Client: What is the target, and where is the site?

Consultant: It is an acyl-CoA thioesterase from Alphaproteobacteria. The site spans a helix, a strand and neighbouring loops.

Client: The target sequence is: MQDVAADRQTDRADVTERADLVLPGQANHYGTLFAGQALSLMASAAFTAASRHARHDMVLTGVDTLRLDAPVPVGSLFVTQARLQRRGRSSVTIAVTGICENPRSGHRTQVAQGQFRLVAVDPDGRPQPITDRSSADENP

The starting 70-residue minibinder is: SAEEEARLIARFASSRGPESELFRLLVSEFFEQHGASEEALEAFVSAVASELGISEEEARRIVEKYLRRS

Predicted starting complex, target first:
């Protein structure tokens, strides 16, 4: 019975969802989404979620846990769901779930999972503290 | 871009090591999608060397192993 904890995480405003139709130009010779394309879409979702949370320029510094469990055929939707998992002083960890959705039936199967670490940076590319509302009360 | 994708794949390799089945898949499909030009190979090798903290010679050996196992 883990659905209650997941529901709390899913119900927050920091969940970012995006759906992309898998086109033939994005697919390998078996007719399924290139693994690197899936990874890039997941990283883009993580970047978007991190940027919305921190309201800063972000750089990706790590991909910690990545699984691509099943192929995603041409004509399916590849859906990414990104959510804040952990926040440090200058960093965030974003969990991204990749989902294969049948566009006709709406049936969904989780096919990927990854954790992405991003760091907030100033215009010179140096790490800086995240200064949105939740961190404004902590002076360094 | 293909360069950004290569760096992303290399960052994954630093967490799981370059011998994983998923890294092998990512490498082979990268070159299927983007082509195996010398420029693409050199960019990929550089990214792997940087992220794994190994020489470019060692990184090239790893990448070429998966490129030729088609």

Consultant: All structures and outcomes here are computed predictions, with no binding measurements behind them. Each design mutates the template, meaning the best binder so far. The binder's first helix runs along the target's strand, while its second reaches the loops and the start of the target's helix.

Client: Take F12R, L22Q and E29L. Binder F12 touches target V63 and L66, L22 touches L66 and L68, and E29 rests on F34 while hydrogen-bonding to N28 and the A35 backbone. Do these mutations raise binding?

Consultant: They don't; predicted binding falls sharply, with no reliable pose. Polar groups on a hydrophobic patch and lost hydrogen bonds could both contribute.

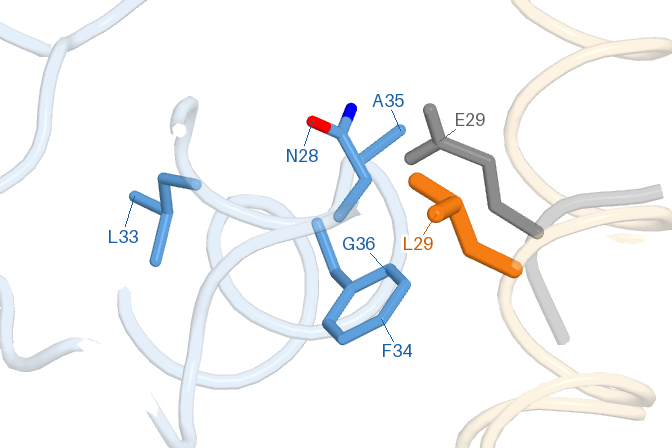
E29L overlaid on the template pose near target N28, F34 and A35, with the old side chain gray, the new orange and target residues blue. Dashes in these pictures mark polar contacts in a single prediction; some don't hold up in repeat predictions, and the text doesn't count them.

Client: Binder L8 sits against target L39 and A43. E32 touches N28, H29 and F34, hydrogen-bonding to H29. Do L8Y and E32F hurt or help?

Consultant: They hurt predicted binding badly, leaving the placement uncertain. The rings may be too bulky, and phenylalanine cannot keep those hydrogen bonds.

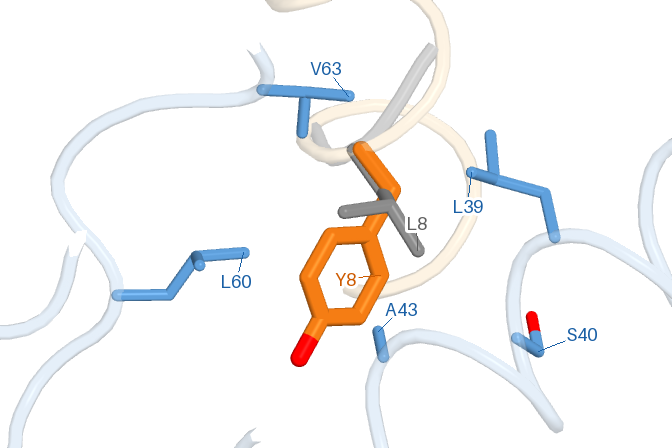
L8Y overlaid on the template pose near target L39, A43 and L60.

Client: Binder E5 lies against target G36. Would you keep E5M or drop it?

Consultant: Drop it; predicted binding suffers greatly. Methionine still touches G36, but binder E29 shifts toward A35 and G36 and loses its N28 hydrogen bond, while E32 loses N28 and its bond to the H29 backbone. The damage seems indirect.

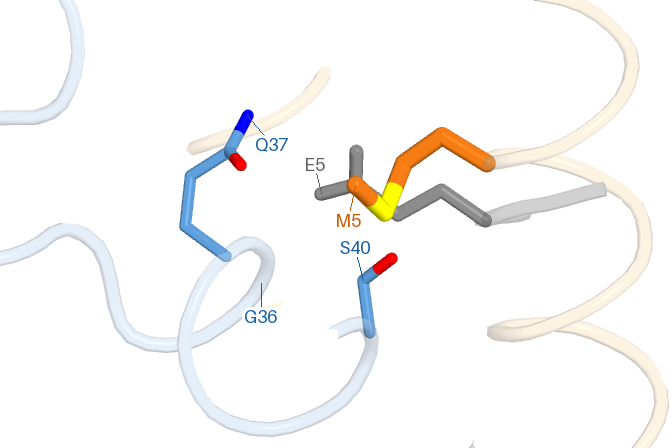
E5M near target G36, Q37 and S40.

Client: E5Q, L8Q and E29F change the contacts with target G36, with L39 and A43, and with N28, F34 and A35. Is this design predicted to bind more strongly?

Consultant: No, it appears far weaker, with no dependable pose. Losing leucine's hydrophobic packing or E29's hydrogen bonds might be responsible.

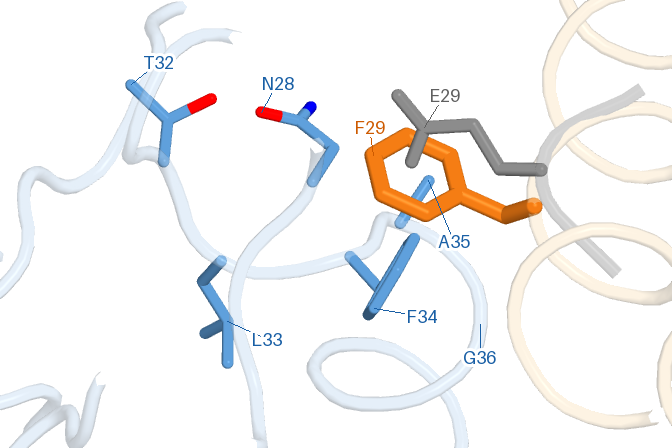
E29F overlaid on the template pose near target N28, F34 and A35.

Client: Binder R11 touches target T61 and hydrogen-bonds to the L60 backbone; L22 meets L66 and L68, and E32 the H29 loop. Do R11N, L22F and E32K strengthen or weaken the complex?

Consultant: They weaken it greatly in the prediction, and no clear arrangement emerges. Shorter reach, added bulk and reversed charge are all possible causes.

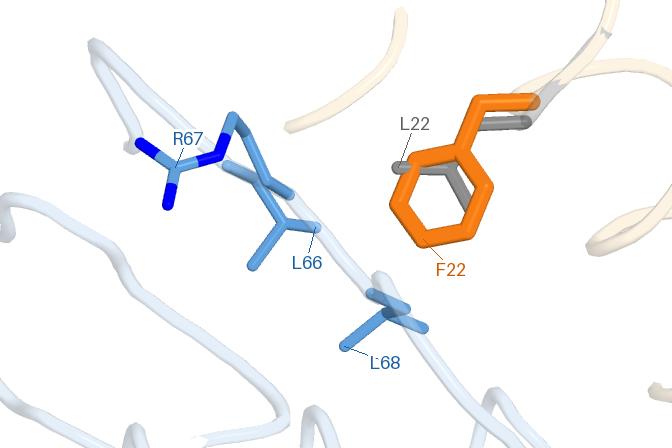
L22F overlaid on the template pose near target L66, R67 and L68.

Client: Binder E29 and E32 flank target F34 and hydrogen-bond to N28 and H29 respectively. Do E29Q and E32R raise binding?

Consultant: They don't; modelled binding drops steeply, without a trustworthy pose. Replacing two negative charges with an amide and a long cation may upset that hydrogen-bond network.

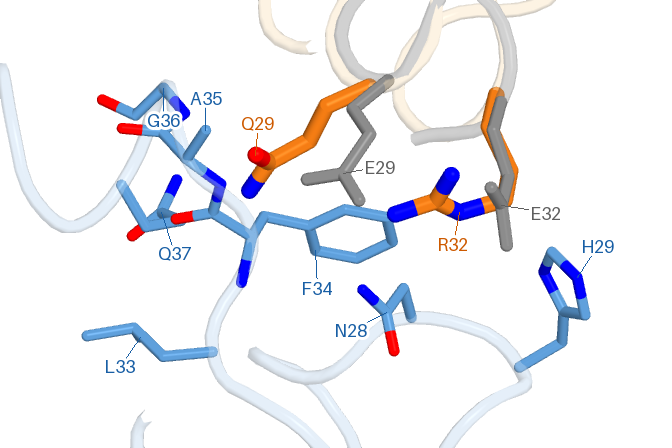
E29Q and E32R overlaid on the template pose near target N28, H29 and F34.

Client: Next come E5M, beside target G36, E32Q, beside N28, H29 and F34, and A40L, in the binder's third helix with no lasting target contact. Do they hurt or help?

Consultant: They hurt severely in the prediction, and the pose is unresolved. E5M is damaging alone, so this says little about the other two.

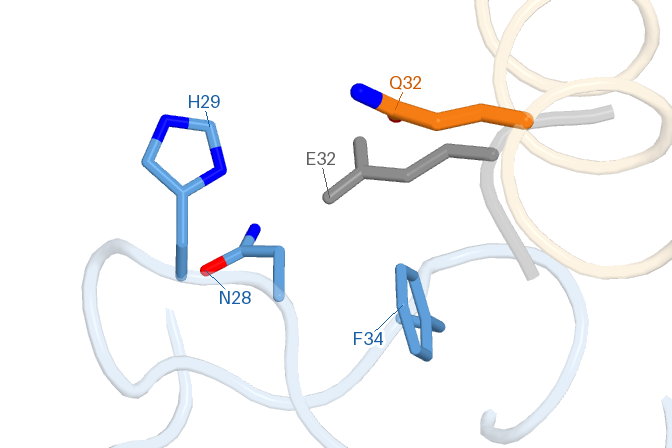
E32Q near target N28, H29 and F34.

Client: Binder F12 rests on target V63 and L66. Would you keep F12V or drop it?

Consultant: Keep it; predicted binding improves, and this becomes the template. Valine only grazes L39, V63 and L66, but binder R16 gains a hydrogen bond to the L66 backbone. A smaller hydrophobic side chain may let the helix settle better against the target.

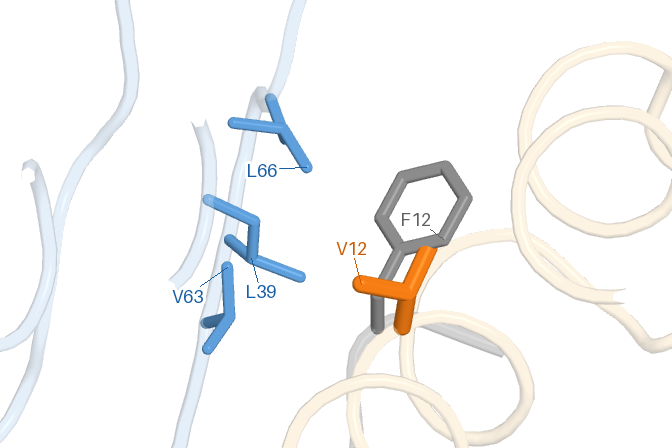
F12V near target L39, V63 and L66.

Client: Binder L26 touches target A35 and L39. Is L26F predicted to bind more strongly?

Consultant: No, it appears comparable, so the template stays. The ring also reaches G36, L66 and L68, and binder V12 packs more firmly, while R11 loses T61. There seems to be room here, but extra contact brings no clear gain.

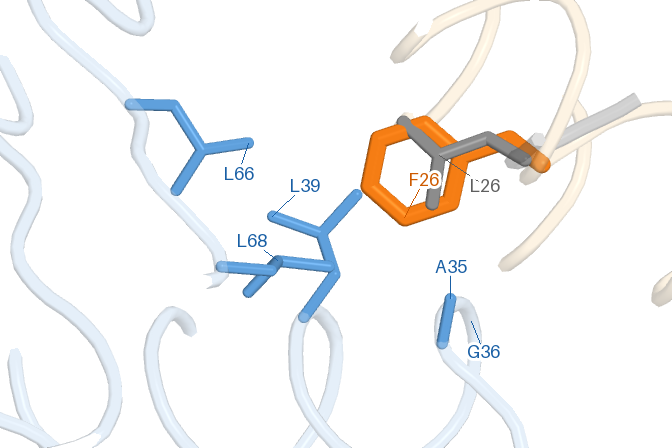
L26F near target A35, L39, L66 and L68.

Client: L26Y changes that same contact with target A35 and L39, and E29R replaces the residue bonded to N28 and A35. Do they strengthen or weaken the complex?

Consultant: They greatly weaken the modelled complex, leaving no convincing pose. Since phenylalanine fits at 26, I suspect the charge reversal or tyrosine's hydroxyl more than ring size.

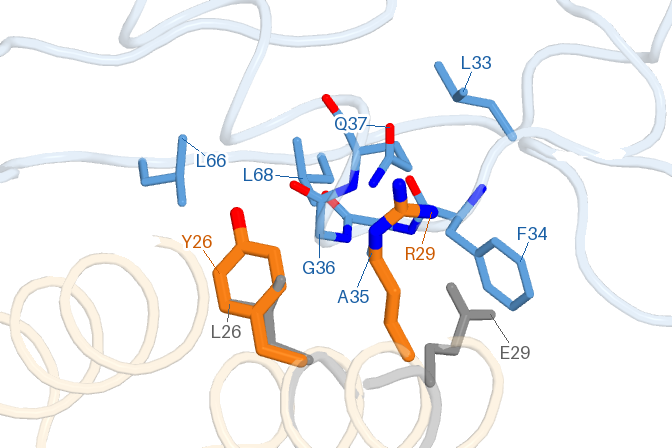
E29R and L26Y overlaid on the template pose near target F34, A35 and L66.

Client: Binder L22 touches target L66 and L68, and Q33 touches F34 and Q37. Do L22M and Q33I raise binding?

Consultant: They don't; they lower predicted binding substantially. Methionine adds R67, but isoleucine loses Q37. Binder E5 leaves G36, and E29 and E32 both lose N28, so a loosened hold on that loop may matter.

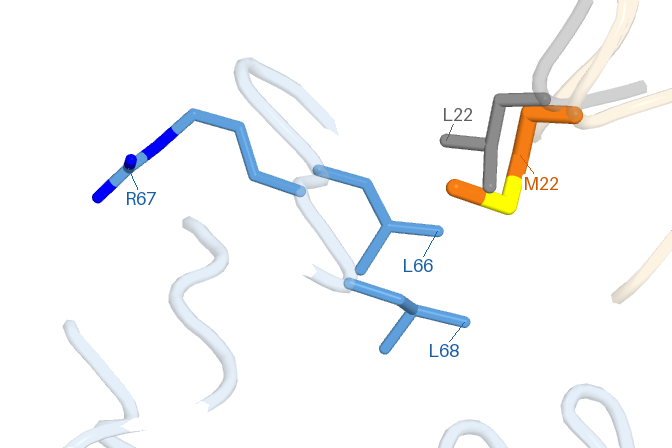
L22M near target L66, R67 and L68.

Client: Binder R11 meets target L60 and T61, L25 meets A35, and E32 meets N28, H29 and F34. Do R11M, L25Q and E32Q hurt or help?

Consultant: They help predicted binding, and all three enter the template. M11 lies along the strand from L60 to V63, while binder R7 now hydrogen-bonds to the L60 backbone. Q25 keeps A35, and Q32 keeps F34 and a hydrogen bond to H29. Methionine's flexible, nonpolar chain plausibly suits the strand, but no mutation can be credited separately.

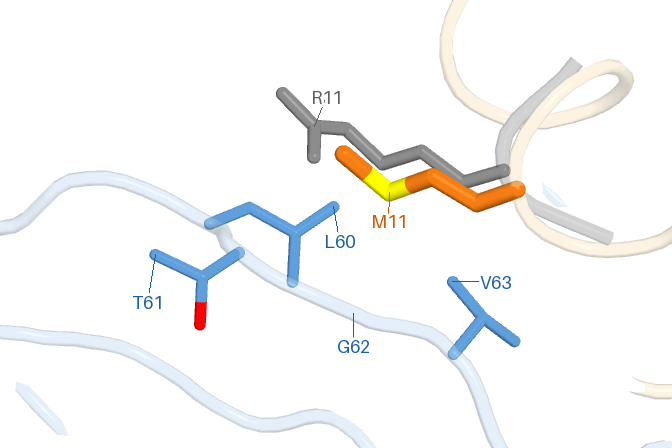
R11M near target L60, T61, G62 and V63.

Client: Binder R16 hydrogen-bonds to the target's L66 backbone, while R69, in the fourth helix, makes no consistent contact. Would you keep R16Q with R69E or drop them?

Consultant: Keep them; computed binding improves, giving a new template. Q16 retains the hydrogen bond and also packs against T65 and L66, and binder V12 gains V63. The shorter amide may fit this loop more closely, although E69, still off the interface, could contribute indirectly.

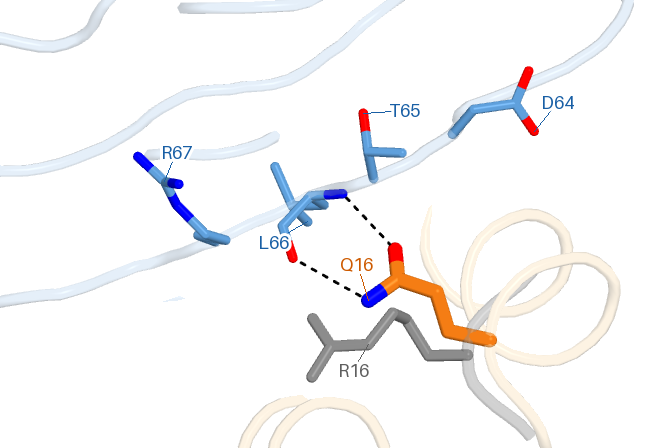
R16Q near target T65, L66 and R67.

Client: Binder Q25 touches target A35. Is Q25R predicted to bind more strongly?

Consultant: No, it appears much weaker. Arginine gives up A35 for a hydrogen bond to the L68 backbone. Both leucine and glutamine touch A35, so that packing may be worth more than the new bond.

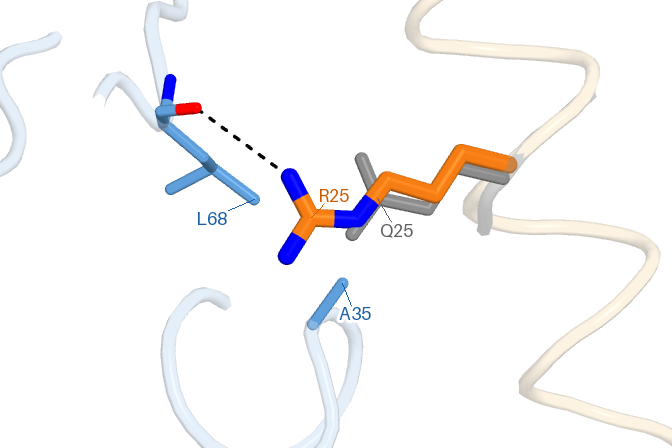
Q25R near target A35 and L68.

Client: Binder M11 covers target L60 through V63, and Q33 touches F34 and Q37. Do M11Q and Q33W strengthen or weaken the complex?

Consultant: They weaken it in the prediction. Q11 hydrogen-bonds to the L60 backbone but packs only on V63. Tryptophan adds target G25 and Q26, and binder E5 bonds to Q37, while Q32 loses packing against H29. Reduced strand coverage may outweigh the additions.

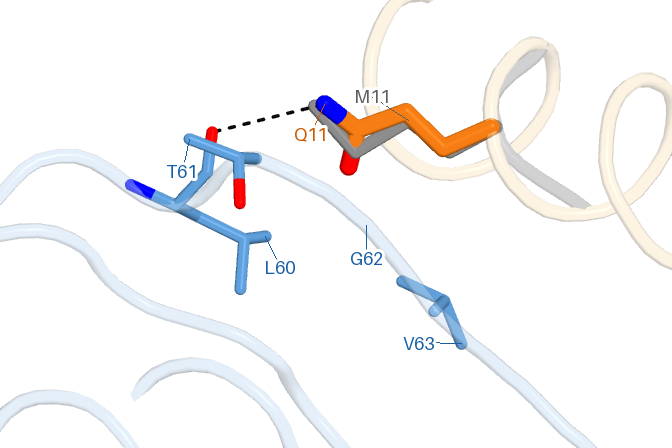
M11Q near target L60, T61, G62 and V63.

Client: E5H alters the contact with target G36, and M11Y the contact with L60 through V63. Do they raise binding?

Consultant: They don't; predicted binding is much lower. Both keep their contacts and add backbone hydrogen bonds, to G36 and L60 respectively. However, binder V12 loses V63, and Q16 stops packing against T65 and L66. The rings may displace the first helix.

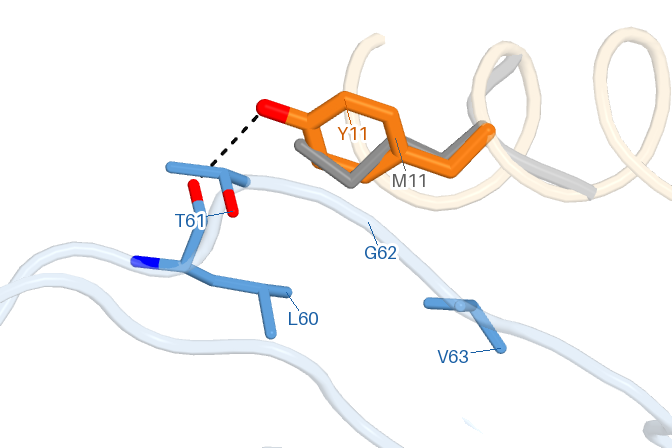
M11Y near target L60, T61, G62 and V63.

Client: Binder L8 now touches target L39, S40, A43 and L60, while Q33 touches F34 and Q37. Do L8N and Q33R hurt or help?

Consultant: They hurt predicted binding. Arginine adds a hydrogen bond to Q37, but asparagine retains only L39, and binder E29 again loses its N28 bond. A short polar residue probably fills this largely hydrophobic spot poorly.

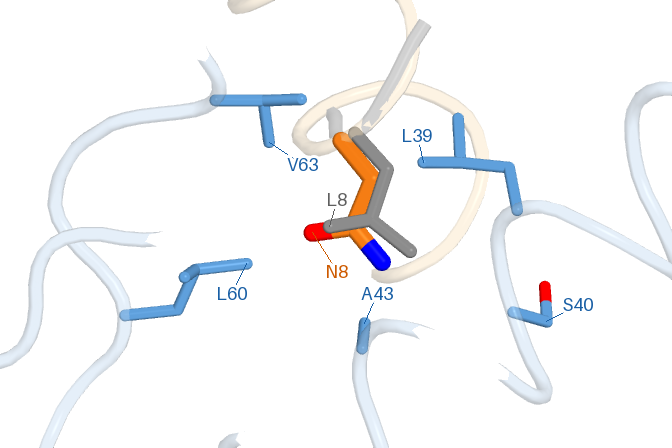
L8N near target L39, S40, A43 and L60.

Client: Binder Q25 touches target A35, and E29 holds N28, F34 and A35. Would you keep Q25I with E29K or drop them?

Consultant: Drop them; predicted binding suffers heavily, with no credible pose. Lysine cannot accept hydrogen bonds as glutamate does, though isoleucine's branching may also contribute.

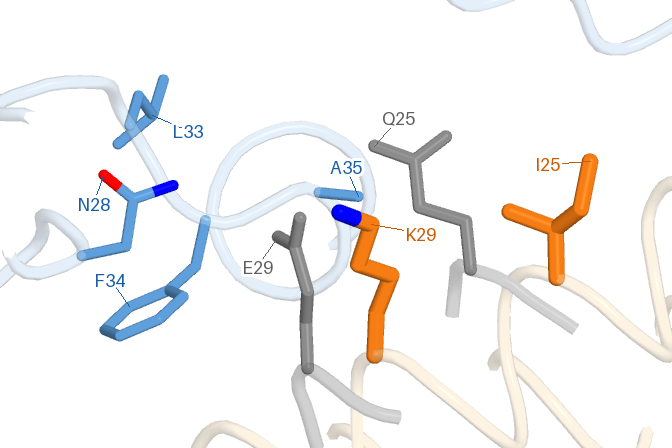
E29K and Q25I overlaid on the template pose near target N28, F34 and A35.

Client: Which design is best overall?

Consultant: The one carrying R11M, F12V, R16Q, L25Q, E32Q and R69E. It is predicted to bind far better than the start, with a confidently modelled interface.

Its sequence is: SAEEEARLIAMVASSQGPESELFRQLVSEFFQQHGASEEALEAFVSAVASELGISEEEARRIVEKYLRES

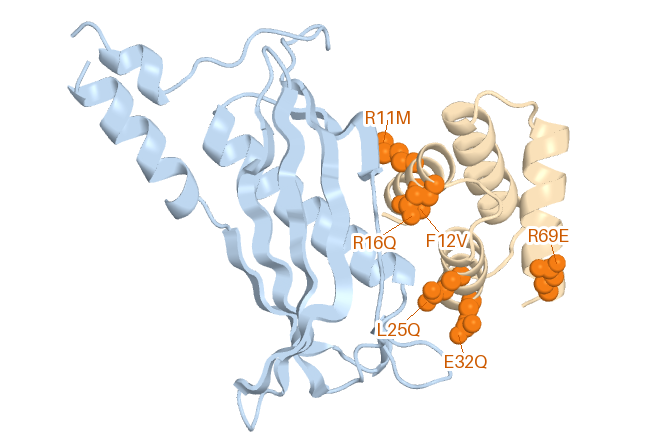
The final complex, with the target pale blue, the binder pale orange and side chains that differ from the start as orange spheres.

Client: What does this target want from a binder?

Consultant: The predictions favor moderately sized hydrophobic side chains on the first helix: L8 between the target's helix and strand, M11 along the strand and a small V12 by V63. Binder R7, S15 and Q16 add hydrogen bonds to the target backbone at L60, V63 and L66.

On the second helix, they favor L22 against target L66 and L68, Q25 and a hydrophobic residue at 26 against A35, and E29, Q32 and Q33 around F34. E29's hydrogen bonds to N28 and A35 look central: every design replacing it loses a reliable pose, though always alongside other mutations.

Avoid methionine in place of binder E5 and arginine at 25, each harmful alone in the predictions. Evidence from combined mutations also argues against polar or aromatic residues at 8, positive charge at 29 or 32, and replacing Q33. An added hydrogen bond is no assurance of better predicted binding when existing packing is lost.